Client: What chemical problem does this site pose for a binder?

Consultant: The target is an iron-containing alcohol dehydrogenase from an unclassified Streptomyces, possibly just one domain of it. The site mixes small glycines and alanines with larger nonpolar groups, an accessible stretch of backbone, and charges of both signs. A binder has to cover the nonpolar surface while giving the polar groups suitable partners.

Client: The target sequence is: MTFTYEALPMRVLFGAGSLGQLPQEADRLGLGRLLVLSTPGQRPLAERAAGLLGPTCAGLFGEARMHVPVEIADAARAAARDAGADGCLAIGGGSTVGLGKAAARDTGLPVIASAHSSPMP

The starting binder, a nanobody, is: EVQLVESGGGLVQPGGSLRLSCAASDYLSNFIVVGWYRQAPGKGREFVAAIYSDGSTNYADSVKGRFTISRDNSKNTVYLQMNSLRAEDTAVYYCAALRRSYISPMYWGQGTQVTVSS

The two are predicted to dock like this:
């Protein structure tokens, strides 16, 4: 099951499905440079997503925190700029989605949130 | 800055074998993932195989059972053993990696050509 939700002034896109389908979904949305976001606890899943994305992975930022401290949001925004990201991929729970939204507020980058935290297909 | 240098490409007949090497300019323990990707003429770059910091591996369906990714930490090198090669495996093969750091871009090698032809 896959669905997309976009809310102005930022875009949050939800995708349900296997991690192996992420490159195709990013391509369909016109996104070729995704910064992958995770909490430290969900980092192994984010690492697998990054490996599968390959050229679509602009980088990984694994320090999402609850309440999204300003310093963390600033660091994620800087990482997205330095990597030339055209979007963010939030892996895991609400803290990574929150980080993506905070970074998007300043940059306008779309945020893809994975509804699946399941093992690789 | 991280540098990745691929080697081991070449011309091979169908059914043959090649081993690709990716030599890193830093200790392999400093990477969270090292992977192989390939790009055939006129196509996008696609995932082939990855090895993760915990030693686990992942493979594209098209190469499972034929290709094996491995690493030698003492040589800072990741390998892709390619067996039972087919014409459709013809591509430029790229090594790529993410560093274990607060923020890491994806680092890419220059690529090595693999041609499977009669």
């Amino acid at each position: 099951m896959t669905f997309t939700y976009e809310a102005l002034p930022m875009r949050v896109l939800f995708g349900a499905g296997s991690l192996g389908q992420l490159p195709q979904e990013a391509d369909r949305l016109g996104l070729g440079r995704l910064l992958v976001l995770s909490t430290p606890g969900q980092r192994p899943l984010a690492e697998r997503a990054a490996g599968l994305l390959g050229p679509t992975c602009a980088g990984l930022f694994g320090e999402a925190r609850m309440h999204v401290p300003v310093e963390i949001a600033d660091a994620a925004r800087a990482a997205a700029r330095d990597a030339g990201a055209d979007g963010c991929l939030a892996i895991g729970g609400g803290s990574t989605v929150g980080l993506g939204k905070a970074a998007a507020r300043d940059t306008g980058l779309p945020v893809i949130a994975s509804a699946h935290s399941s093992p690789m297909p | 800055e991280v540098q990745l240098v691929e080697s081991g490409g070449g011309l091979v007949q169908p059914g043959g074998s090649l081993r690709l090497s990716c030599a890193a300019s830093d200790y392999l323990s400093n990477f969270i993932v090292v992977g192989w990707y390939r790009q055939a003429p006129g196509k996008g770059r696609e995932f082939v195989a990855a090895i993760y910091s915990d030693g686990s591996t992942n493979y594209a369906d098209s190469v499972k059972g034929r290709f094996t990714i491995s690493r030698d930490n003492s040589k800072n090198t990741v390998y892709l053993q390619m067996n039972s090669l087919r014409a459709e495996d013809t591509a430029v093969y790229y090594c790529a990696a993410l560093r274990r750091s607060y923020i890491s871009p994806m680092y890419w090698g220059q690529g090595t050509q693999v041609t499977v032809s009669s």

How does it sit?

Consultant: Structures and outcomes here all come from a model's predictions, with nothing measured at the bench. Numbering runs sequentially along each chain and follows no antibody scheme. The binder's CDR3 lies along the target strand around L60 and F61. CDR1 and CDR2 meet the helix carrying target E47 and R48, while framework residues cover target G51, L52, G54 and P55. Each design is compared with the working design, the best so far.

Client: What does I103→E in CDR3 do?

Consultant: Predicted affinity decreases. The isoleucine rests against target F61 and A79, and with glutamate the model cannot place the binder reliably. A likely reason is that a carboxylate gives up water on entering this nonpolar patch and gets little in return. I103 stays.

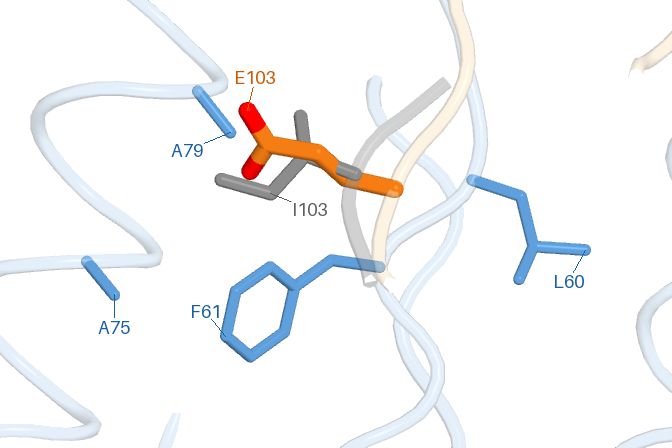
I103→E beside target L60, F61, A75 and A79, with the old side chain in gray, the new one in orange and target residues in blue. These views use one predicted model apiece and draw its polar contacts as dashes; a bond that most other predictions lack is treated as absent in the text.

Client: And its neighbor, S104→A?

Consultant: The modelled interaction is essentially unchanged. The serine's backbone hydrogen-bonds to the backbone of target L60, whereas alanine only grazes target A58 and G59. The contacts don't explain why losing that bond costs so little. The working design keeps serine.

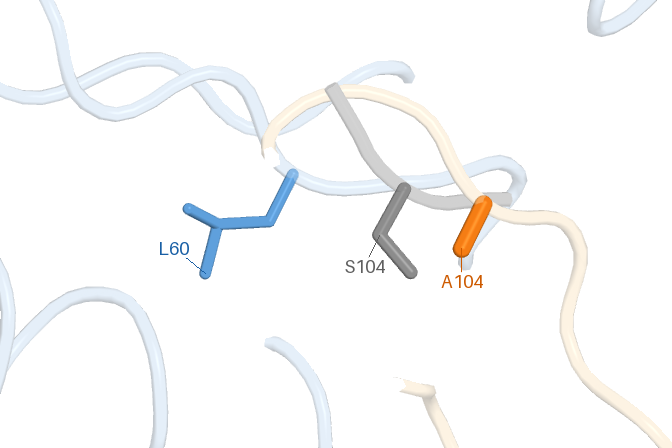
S104→A with target L60.

Client: What about S101→L, also in CDR3?

Consultant: Predicted affinity holds about level. Both residues hydrogen-bond to target R43 through the binder's backbone, so the side chain probably matters little. Leucine finds no additional partner and is not adopted.

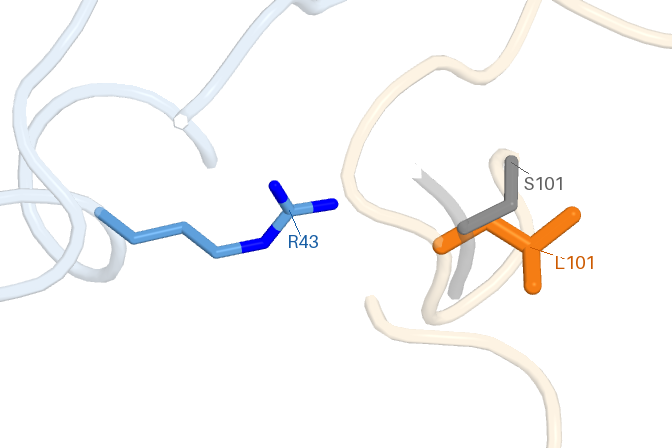
S101→L with target R43.

Client: How does S53→G in CDR2 fare?

Consultant: It is expected to bind about as well as the working design. Serine only brushes target E47, and glycine has no lasting contact with the target. There was apparently little to lose, and S53 remains.

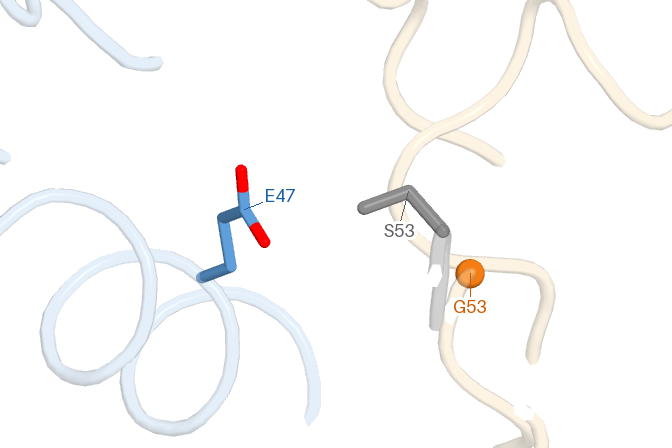
S53→G with target E47.

Client: What happens with Y102→A in CDR3?

Consultant: There is no appreciable change in predicted affinity. Tyrosine lies against target F61 and E63. Alanine keeps the E63 contact and forms a backbone-to-backbone hydrogen bond with target G62, while elsewhere binder S56 loses its hydrogen bond to target R48. The gains and losses may offset each other. Tyrosine stays.

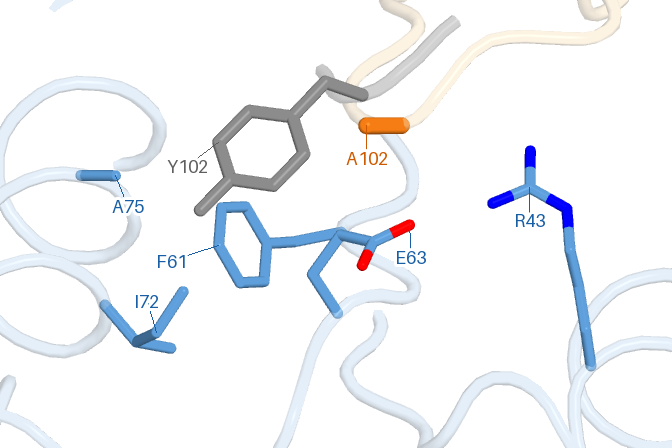
Y102→A among target R43, F61, E63, I72 and A75.

Client: And Y102→F?

Consultant: The modelled interaction remains about as strong. Phenylalanine preserves the contacts with target F61 and E63 and also reaches target I72. This suggests that the tyrosine hydroxyl contributes little, but removing it brings no advantage, so the mutation is not kept.

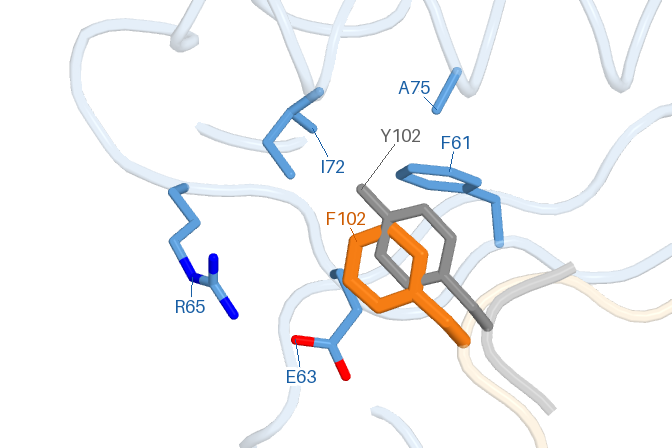
Y102→F among target F61, E63, R65, I72 and A75.

Client: What about Y52→D + M106→W, in CDR2 and CDR3?

Consultant: This design is expected to be a weaker binder. Beforehand, Y52 leans on target R48 and M106 covers target G54 and C57. Afterward, no dependable arrangement of the complex emerges. Aspartate might suit an arginine's charge but lacks the ring's broad surface, and tryptophan may be too bulky for methionine's place. Because they change together, neither can be blamed individually, and both are dropped.

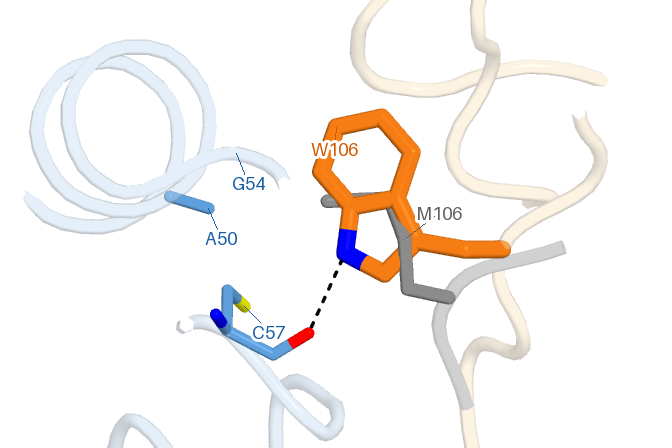
M106→W beside target A50, G54 and C57.

Client: And Y52→K on its own?

Consultant: Predicted affinity decreases sharply, and the binder's placement becomes uncertain. An aromatic ring can lie comfortably along an arginine such as target R48. Lysine removes that ring and brings a like charge, and either change could be responsible. Y52 is retained.

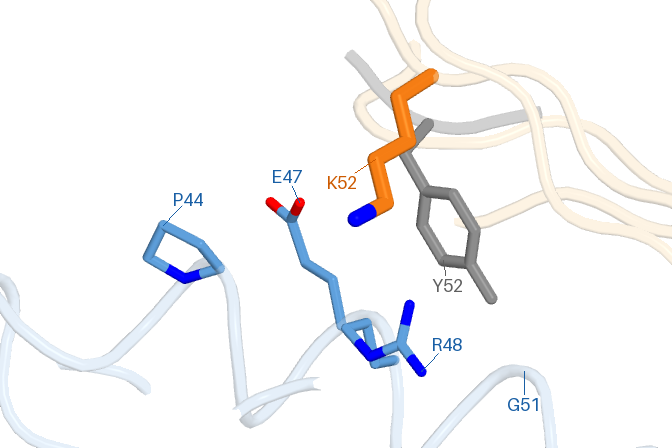
Y52→K near target P44, E47, R48 and G51.

Client: What does Y102→W give?

Consultant: Predicted affinity is much the same. Tryptophan contacts target F61 and E63, as tyrosine does, and extends to target A75. With alanine, phenylalanine and tryptophan all tolerated, side-chain size seems to count for little here. The working design is still the starting sequence.

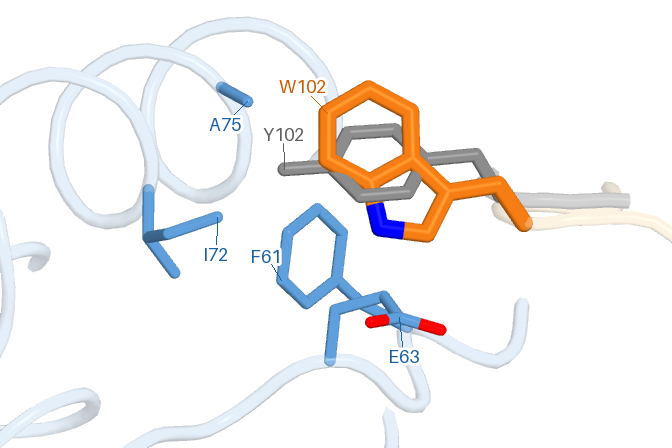
Y102→W among target F61, E63, I72 and A75.

Client: How about P105→L in CDR3?

Consultant: The modelled interaction gets stronger. Proline only skims target A58 and G59, while leucine reaches target A83. Binder S104 now nestles against target L60 and hydrogen-bonds to target R43, and binder Y52 gains a hydrogen bond to the backbone of target R48. Leucine adds nonpolar contact, and removing proline's constraint may also let the loop settle better. This becomes the working design.

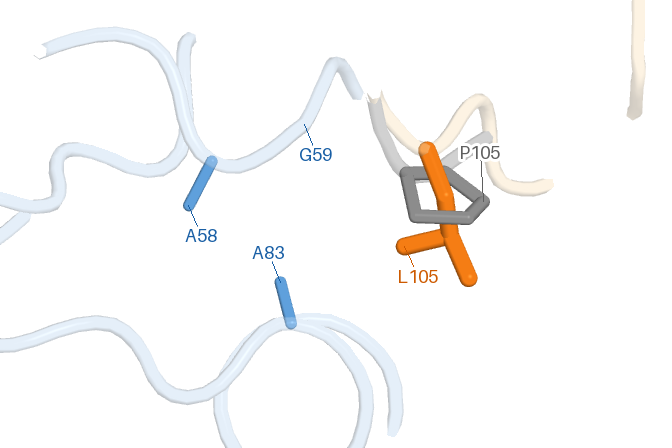
P105→L beside target A58, G59 and A83.

Client: On that background, what does Y102→P do?

Consultant: Predicted affinity decreases. Tyrosine here sits against target F61, E63 and A75, while proline makes only glancing contact with target R43 and the stretch from L60 to E63. Since alanine was tolerated in the starting design, losing the ring is probably not the whole explanation. Proline restricts the backbone and lacks an amide hydrogen, which may hinder the loop's fit along the strand. Y102 stays.

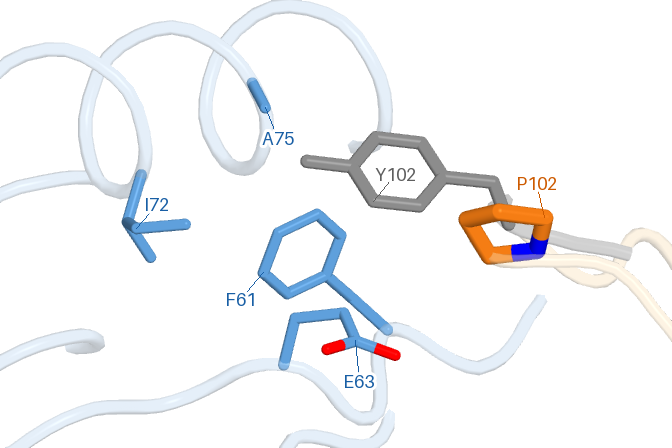
Y102→P among target F61, E63, I72 and A75.

Client: And I103→E, now with L105 present?

Consultant: The design is expected to be a much weaker binder. Isoleucine still contacts target F61 and A79, and glutamate again leaves the model without a trustworthy complex. Seeing this on both backgrounds supports the inference that the patch is a poor home for a negative charge. Isoleucine is kept.

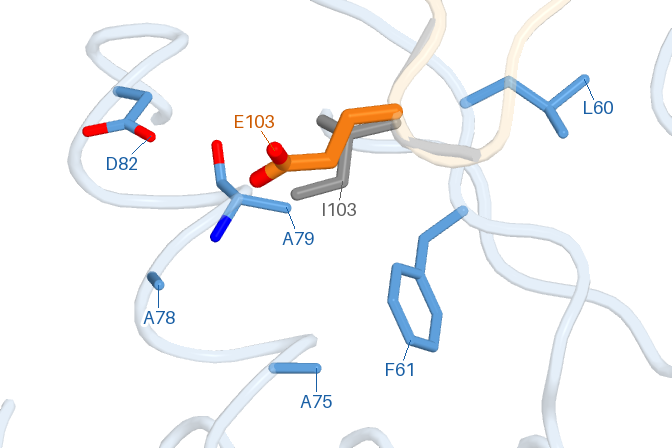
I103→E among target L60, F61, A75, A78, A79 and D82.

Client: What about Y52→N?

Consultant: The modelled interaction gets far weaker. Tyrosine both lies along target R48 and hydrogen-bonds to its backbone, whereas asparagine yields no well-defined binding arrangement. Asparagine is neutral, so charge repulsion cannot account for every setback at this position. Lysine, asparagine and the aspartate in the double mutation all lack the aromatic ring, making its loss the likeliest common cause. Y52 remains.

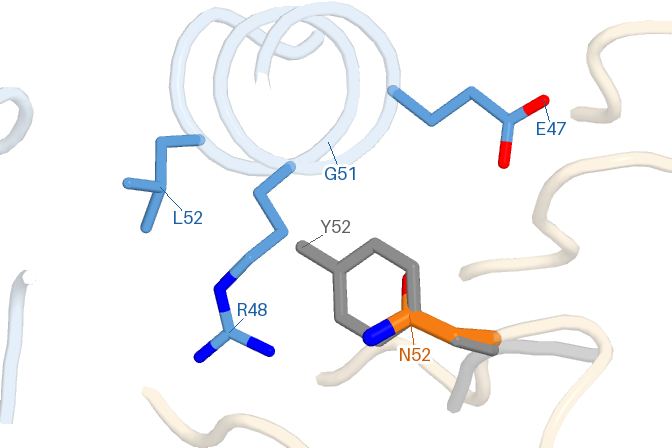
Y52→N near target E47, R48, G51 and L52.

Client: What happens with L98→M in CDR3?

Consultant: Predicted affinity increases. Leucine contacts target L60, and methionine keeps that contact while extending to target A50 and G59. Its longer, unbranched side chain plausibly fits better into the space between helix and strand. Although binder M106 loses its contact with target C57, M98 joins L105 in the working design.

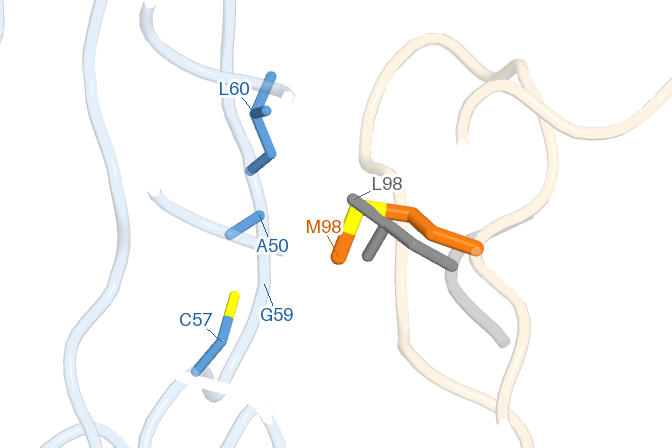
L98→M among target A50, C57, G59 and L60.

Client: And V33→F + N58→D, in CDR1 and CDR2?

Consultant: Together they are expected to make a stronger binder. V33 hardly reaches target G51, while phenylalanine covers target A50 and G51, whose small size leaves room for a ring. N58 only brushes target R48, while aspartate forms a salt bridge with it and also contacts target L52. Elsewhere, binder M106 gains contact with target G54 and binder Y52 loses contact with target E47. Both mutations make chemical sense, but their contributions cannot be separated. Both are carried forward.

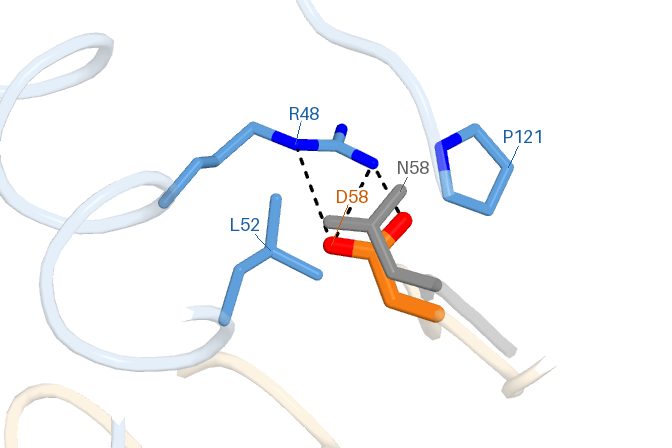
N58→D with target R48, L52 and P121.

Client: What does I32→A in CDR1 do?

Consultant: The modelled interaction gets stronger. Alanine still touches target E47, as isoleucine does, but binder R100 now forms a salt bridge with that glutamate. The smaller side chain may give the arginine room to approach. R100 also comes close to the like charge of target R43, and binder L105 loses its contact with target A83, but the gain apparently outweighs these costs. A32 is kept.

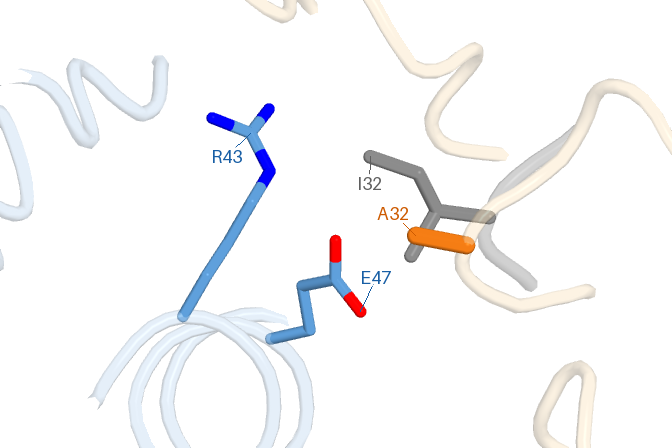
I32→A with target R43 and E47.

Client: Which design comes out best overall?

Consultant: The one carrying I32→A + V33→F + N58→D + L98→M + P105→L. It is expected to be a far stronger binder than the start, and its interface is modelled with confidence.

Its sequence is: EVQLVESGGGLVQPGGSLRLSCAASDYLSNFAFVGWYRQAPGKGREFVAAIYSDGSTDYADSVKGRFTISRDNSKNTVYLQMNSLRAEDTAVYYCAAMRRSYISLMYWGQGTQVTVSS

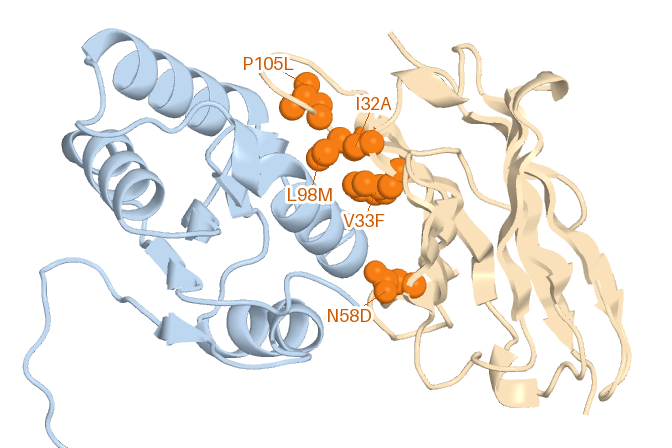
The final complex, with the target in pale blue, the binder in pale orange and the side chains that differ from the start as orange spheres.

Client: So what does this target want from a binder?

Consultant: The predictions favor nonpolar coverage with well-placed charges beside it. On the binder, that means tyrosine at 52 against target R48, a hydrophobic side chain at 103 over target A79, and methionine at 98 spanning target A50, G59 and L60. Leucine is preferred to proline at 105, perhaps for loop shape, since its A83 contact does not last.

They also favor F33 over target A50 and G51 together with D58 opposite target R48, and a small residue at 32, which seems to let R100 pair with target E47. Binder S104 hydrogen-bonds to target R43 and L60. Framework residues Y37, R45, F47 and W108 cover the surface from target G51 to P55, though their importance is untested.

Binder positions 53, 101 and 102 look more forgiving. The changes to avoid, on these predictions, are glutamate at 103, proline at 102, and trading the ring at 52 for a charged or small polar side chain.